Student: How does a minibinder grip a helical surface where greasy side chains lie among charged and polar ones? That is the problem posed by this site on a Siphovirus Gp157 family protein from Staphylococcaceae.

The target is: MTQLSIQQAIFLISTLRQQLNRELQKFHSEYRTPIAVNSKTIVTAEKSQKVIDSLAKIDQLKHDIVALKTAIHLKNSATDIADGTTASDMLEQLKLERKIIEDLQNYTEFGYGQERIKTVAGVGVVEEGIIEEDRVNRYIEELEAAANVKSMTVDQFNSTTMIDVALKTQ

The starting binder is: SPSREELEQFAERLRNKVYSIFFYNDVELTDEQEKALQRILAKIQDAAKNGASKEELVEKLLEYLKDFLEKSGLERYYKQLASSLRQ

A model of the two together, with the target as the first chain:
């Protein structure tokens, strides 16, 4: 068993993914190899074994990436990061809150303030903001502040929360 | 003022925040994107070794990330990265 912080595990996943991609490229370059030149066999059992060893490495990397992701997910789902809130719950709140903030900012940024006239099915329609812009901006600001606090809480949780994972490549 | 070792550790924490944001947004980089990101992170680590301040490291990383994210179709994550890295 290897003990890692969640933060270390996240970085390790990225490192292992890079290694897996390189190992797959290595397999691609080595799998189709000349086995004879001028009717003389040039492939050795050593070359064949290196390709077989590459497949074993690919399997170990796959195992470790899956094991790390699974351990993070399980830990986040089982651990309260705040009173009555799991880490998984807070991460979902952050994800949705950031989307809401982005959409609201985009939707209010293009308002020409007061009136907008357009044609819908051949009828002229007047559009304008039905509530005060300051009320929307206040809502966005409050949501941003709350999301920033949650983001800091998640950063601290990732840095201090340990998981135990059985790794084959480490 | 922070030591070189402290600045290098700070650059490492910035790297970790970048990967954390990608992980929790289910962003999986291609090999070419990963290589480009690693080159950016290496430049930041080198700047730390040369004594760049923490603020300089953050702002330079964000400058490089802005270009990287645009080329990668990931520009929607820039605001989240900027907020996290400036904390």
């Amino acid at each position: 068993m290897t003990q890692l912080s969640i933060q270390q595990a996240i970085f390790l996943i990225s490192t292992l993914r890079q290694q897996l991609n390189r190992e797959l490229q290595k397999f691609h370059s080595e799998y189709r190899t000349p086995i004879a030149v001028n009717s003389k066999t040039i492939v050795t059992a050593e070359k064949s074994q290196k390709v077989i060893d590459s497949l074993a490495k690919i399997d170990q990397l796959k195992h470790d990436i899956v094991a790390l992701k699974t351990a993070i997910h399980l830990k986040n789902s089982a651990t309260d990061i705040a009173d009555g809130t799991t880490a998984s719950d807070m991460l979902e709140q952050l994800k949705l809150e950031r989307k809401i903030i982005e959409d609201l900012q985009n939707y209010t940024e293009f308002g020409y303030g007061q009136e907008r006239i357009k044609t819908v099915a051949g009828v002229g329609v007047v559009e304008e903001g039905i509530i005060e812009e300051d009320r929307v901006n206040r809502y966005i600001e409050e949501l941003e502040a709350a999301a920033n606090v949650k983001s800091m809480t998640v950063d601290q949780f990732n840095s201090t929360t340990m998981i135990d994972v059985a790794l084959k490549t480490q | 003022s922070p030591s070189r070792e402290e600045l290098e550790q700070f650059a490492e924490r910035l790297r970790n925040k970048v990967y954390s944001i990608f992980f929790y947004n289910d962003v999986e980089l291609t090999d070419e994107q990963e290589k480009a990101l690693q080159r950016i992170l290496a430049k930041i680590q080198d700047a730390a070794k040369n004594g760049a301040s923490k603020e300089e490291l953050v702002e330079k990383l964000l400058e490089y990330l802005k270009d990287f994210l645009e080329k990668s179709g990931l520009e929607r994550y820039y605001k989240q990265l900027a907020s996290s890295l400036r904390q």

Tutor: It has to cover hydrophobic surface without stranding polar groups away from water or a partner. All structures and outcomes here are computed, not measured. Each round mutates the reference, meaning the best binder so far.

Student: What does Q87W do?

Tutor: Q87, at the binder's end, rests against target M152. Predicted binding is essentially unchanged. Tryptophan reaches both target N148 and M152, but this brings no evident benefit, so the start remains the reference.

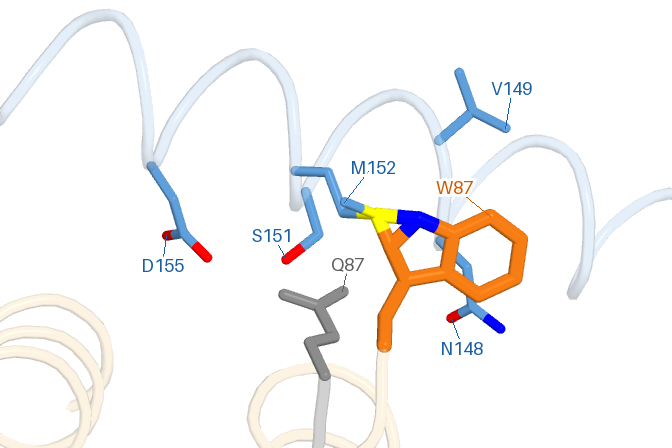
Q87W near target N148 and M152, with the old side chain gray, the new one orange and target residues blue. Only one of the repeated predictions is pictured each time, with dashes for its possible hydrogen bonds; the text follows the consensus of the predictions, so the two can differ.

Student: And F23L?

Tutor: F23, in helix 1, nestles among target I10, I13, K69 and I72. The mutant is predicted to bind far worse and is dropped. It has no reliable modelled placement, so I can only infer that leucine is too small or differently shaped to replace the ring.

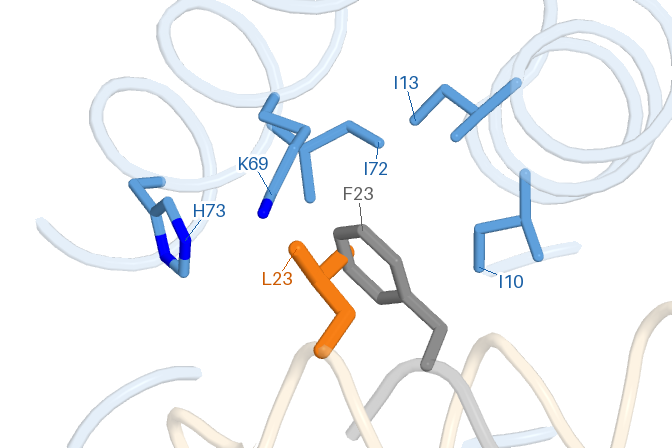
F23L beside target I10, I13, K69 and I72.

Student: What about S20A?

Tutor: S20, also in helix 1, hydrogen-bonds to target N158. Predicted binding stays about level, and the reference stands. Alanine only grazes target I10 and N158, suggesting that the hydrogen bond contributes little.

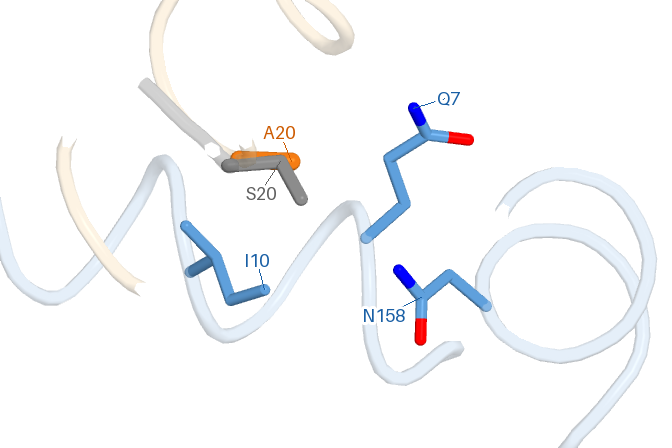
S20A with target Q7, I10 and N158.

Student: How does N16L fare?

Tutor: N16, in helix 1, lies against target Q7 and makes a backbone hydrogen bond to it. The mutant is predicted to bind about as well and is not kept. Leucine contacts target Q7 and F11, but binder K17 loses its salt bridge to target D155, so gains and losses may cancel.

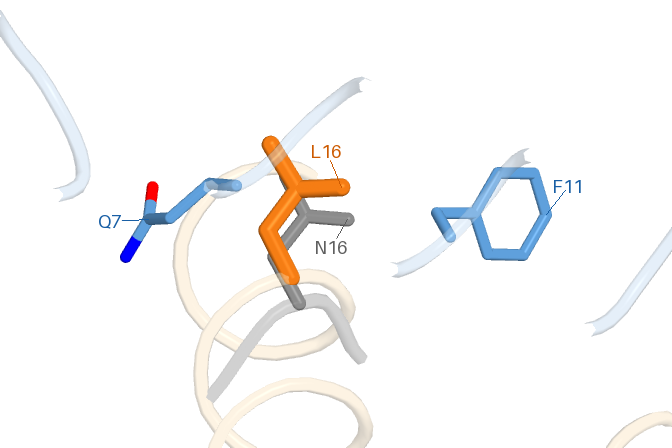
N16L next to target Q7 and F11.

Student: What happens with S20N+F23L?

Tutor: These replace the serine bonded to target N158 and the ring among the target's isoleucines. Predicted binding is far weaker, and both are discarded. There is no trustworthy complex to inspect. F23L alone has a similar effect, so S20N need not be responsible.

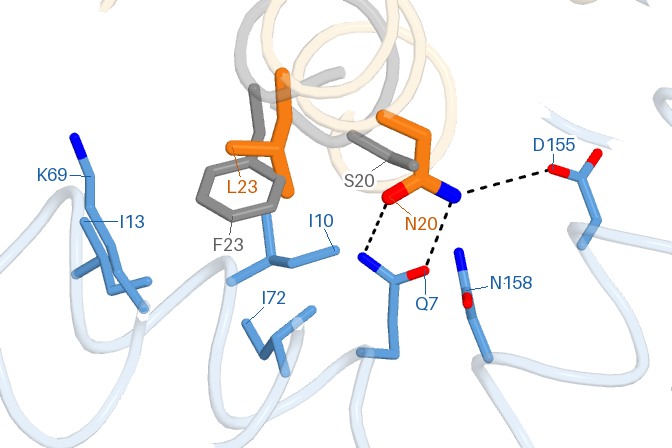
S20N+F23L amid target I10, I13, I72 and N158.

Student: And Q9A+N25E+L41M?

Tutor: Q9 and N25 in helix 1 and L41 in helix 2 have no lasting contact with the target. Predicted binding hardly moves, and the reference stays. Only E25 brushes the target, at K95, probably too lightly for the opposite charges to matter.

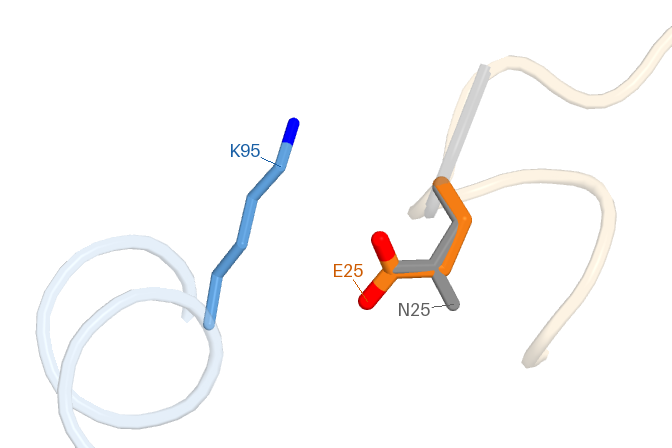
N25E near target K95.

Student: What about N16G+L81H?

Tutor: N16 touches target Q7, while L81, in helix 4, has no regular target partner. The pair is predicted to improve binding and becomes the reference. Glycine scarcely meets target Q7, H81 settles against target R98, and binder Q80 gains a hydrogen bond to target E102. Helix 4 may sit better, although some contacts elsewhere disappear and neither mutation can be credited alone.

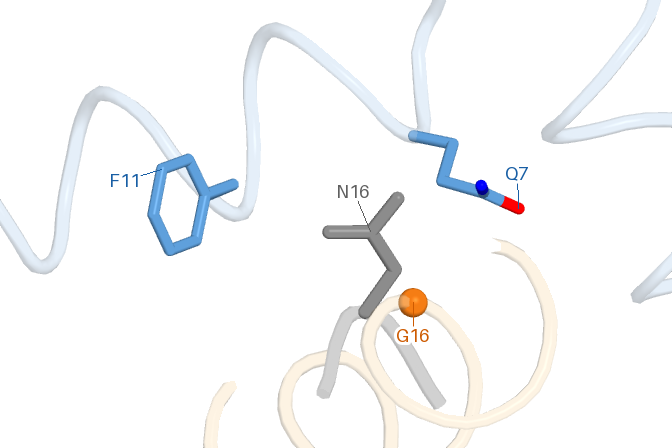
N16G beside target Q7 and F11.

Student: From there, what does K17H+S83T do?

Tutor: K17, in helix 1, forms a salt bridge with target D155. S83, in helix 4, touches target E144 and hydrogen-bonds to target N148. This pair is predicted to impair binding and is set aside. H17 still touches target D155 and T83 touches target N148, but both polar links vanish. Histidine is mostly neutral, which could explain part of the loss.

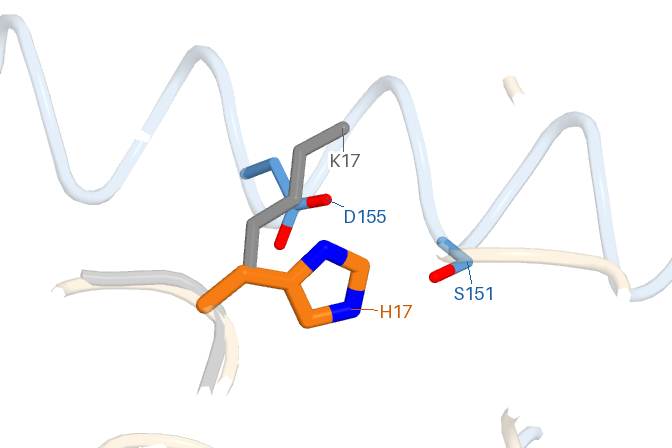
K17H with target S151 and D155.

Student: How about Y24V+E34S?

Tutor: Y24, in helix 1, lies against target I10 and L91 and hydrogen-bonds to target N158. E34, in helix 2, hydrogen-bonds to target S14 and touches target Q18. The mutant is predicted to bind far worse, so the reference holds. Valine only skims target L91 and K95, while serine keeps just the Q18 contact. Lost aromatic packing is a plausible cause, though either mutation could contribute.

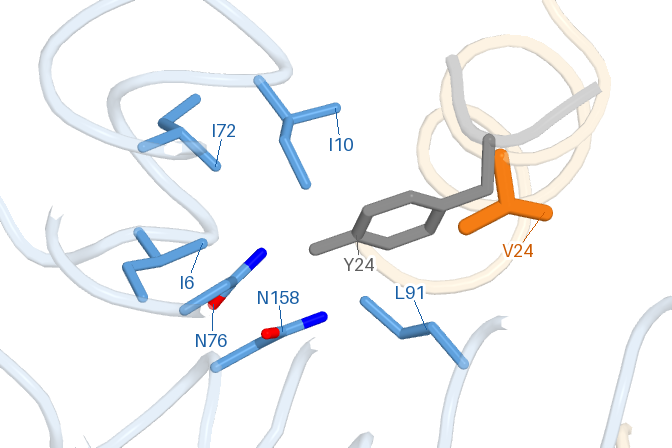
Y24V among target I10, N76, L91 and N158.

Student: What comes of E12V+E28Y+E34K?

Tutor: E12, in helix 1, has no steady partner, loop residue E28 forms a salt bridge with target R17, and E34 meets target S14 and Q18. Predicted binding is much weaker, and none is kept. V12 stays clear, Y28 touches target R17 without the salt bridge, and K34 bonds to the backbone of target S14. Removing acids and adding a lysine near that arginine may be electrostatically costly.

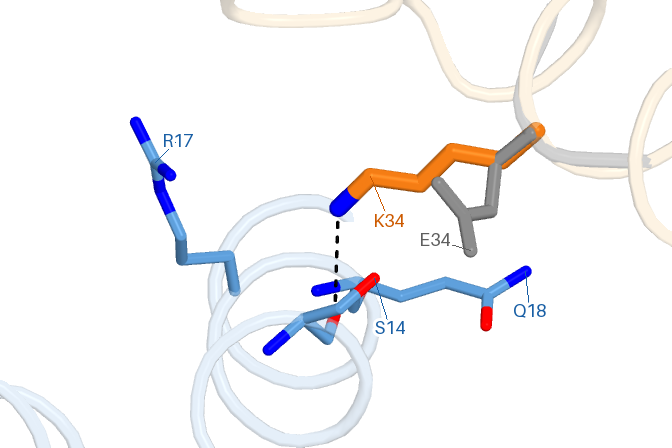
E34K near target S14, R17 and Q18.

Student: And R13N?

Tutor: Binder R13, in helix 1, makes no persistent target contact. The mutation is predicted to improve binding and joins the reference. Asparagine lightly touches target Q7, and binder Y24 regains a hydrogen bond to target N76 that disappears with N16G+L81H. The benefit may therefore be partly indirect.

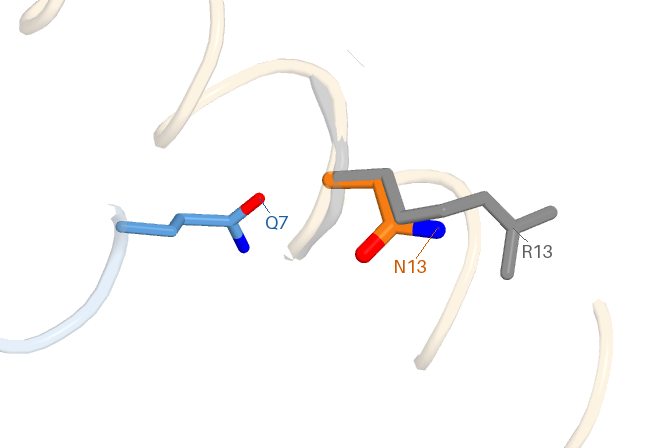
R13N beside target Q7.

Student: What does D31G change?

Tutor: D31, in helix 2, hydrogen-bonds to target N21. Predicted binding is much the same, so aspartate stays. Glycine makes no steady contact, which suggests that this bond is dispensable.

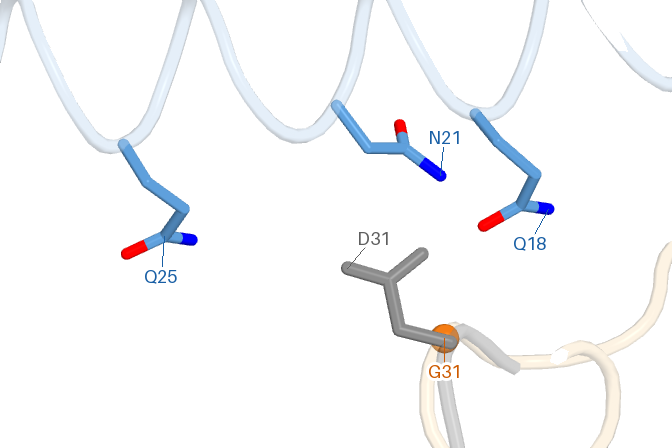
D31G with target Q18, N21 and Q25.

Student: What about Y24V+L29D+S83Q?

Tutor: Y24 now bonds to target N76 and N158 while covering target I10 and L91. Loop residue L29 makes a backbone hydrogen bond to target R17, and S83 meets target E144 and N148. The trio is predicted to impair binding severely and is rejected. No dependable arrangement emerges, so contacts cannot explain it. Both designs carrying Y24V fare badly, which implicates that mutation without isolating it.

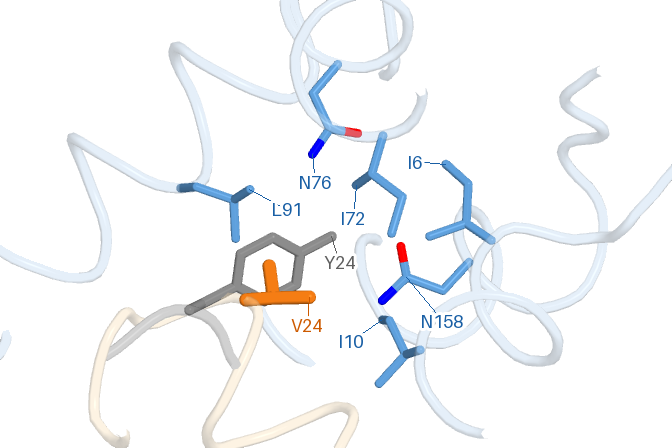
Y24V alongside target I10, N76, L91 and N158.

Student: How does K17R+S20A+F23Y fare?

Tutor: K17 pairs with target D155, S20 now only grazes target I10 and N158, and F23 contacts target I10, I13, I72 and H73. Predicted binding is stronger, making this the reference. Arginine keeps the salt bridge, alanine stays marginal, and tyrosine fits against the same isoleucines and target K69. Binder N13 gains a hydrogen bond to target Q7, while binder Y24 loses its bond to target N158. Preserving charge and ring may allow a finer fit, but the credit cannot be divided.

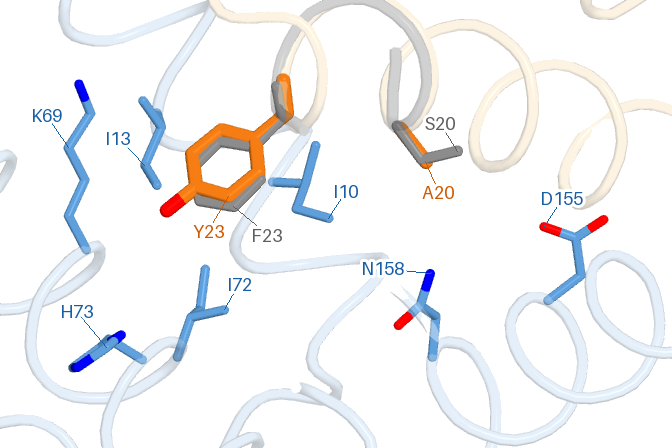
S20A+F23Y amid target I10, I13, K69, I72 and N158.

Student: And N13I?

Tutor: That replaces the asparagine hydrogen-bonded to target Q7. The mutant is predicted to bind worse, so asparagine stays. Isoleucine just brushes Q7, and its side chain cannot hydrogen-bond. As asparagine also outperforms arginine, a compact polar residue seems to suit this position.

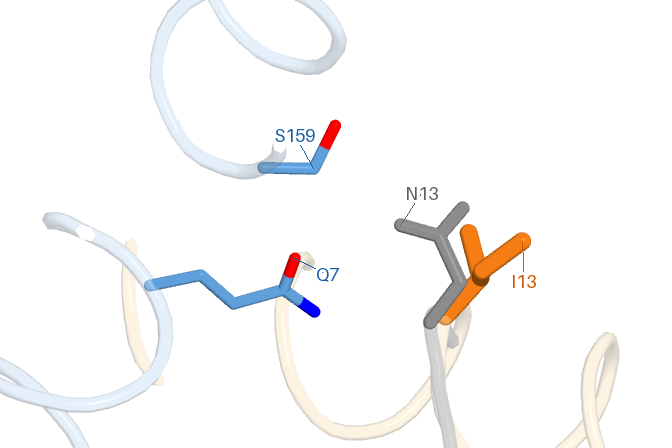
N13I near target Q7 and S159.

Student: Which design is best overall?

Tutor: The one carrying R13N+N16G+K17R+S20A+F23Y+L81H, which has a confidently modelled interface and is predicted to bind far better than the start.

Its sequence is: SPSREELEQFAENLRGRVYAIFYYNDVELTDEQEKALQRILAKIQDAAKNGASKEELVEKLLEYLKDFLEKSGLERYYKQHASSLRQ

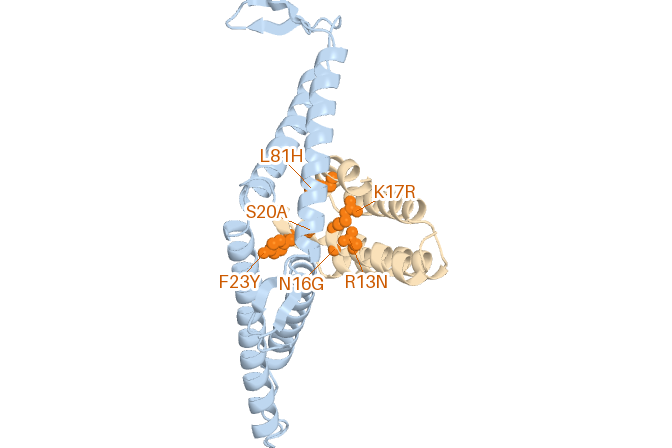
The whole final complex, with the target pale blue, the binder pale orange and side chains that differ from the start as orange spheres.

Student: So what does this target want from a binder?

Tutor: The predictions favor aromatic rings at binder positions 23 and 24, covering target I10, I13, I72 and L91. Around them, they favor asparagine at 13 for target Q7, a positive side chain at 17 for target D155, and glutamates at 28 and 34 facing target R17, S14 and Q18. Glycine at 16 and histidine at 81, the latter against target R98, are favored as a pair.

They argue against leucine at 23 and isoleucine at 13. Shrinking 24 or removing the salt bridges also looks costly, though that evidence comes from combined mutations. Extra bulk at 87 and hydrogen bonds from 20 and 31 make little difference to predicted binding.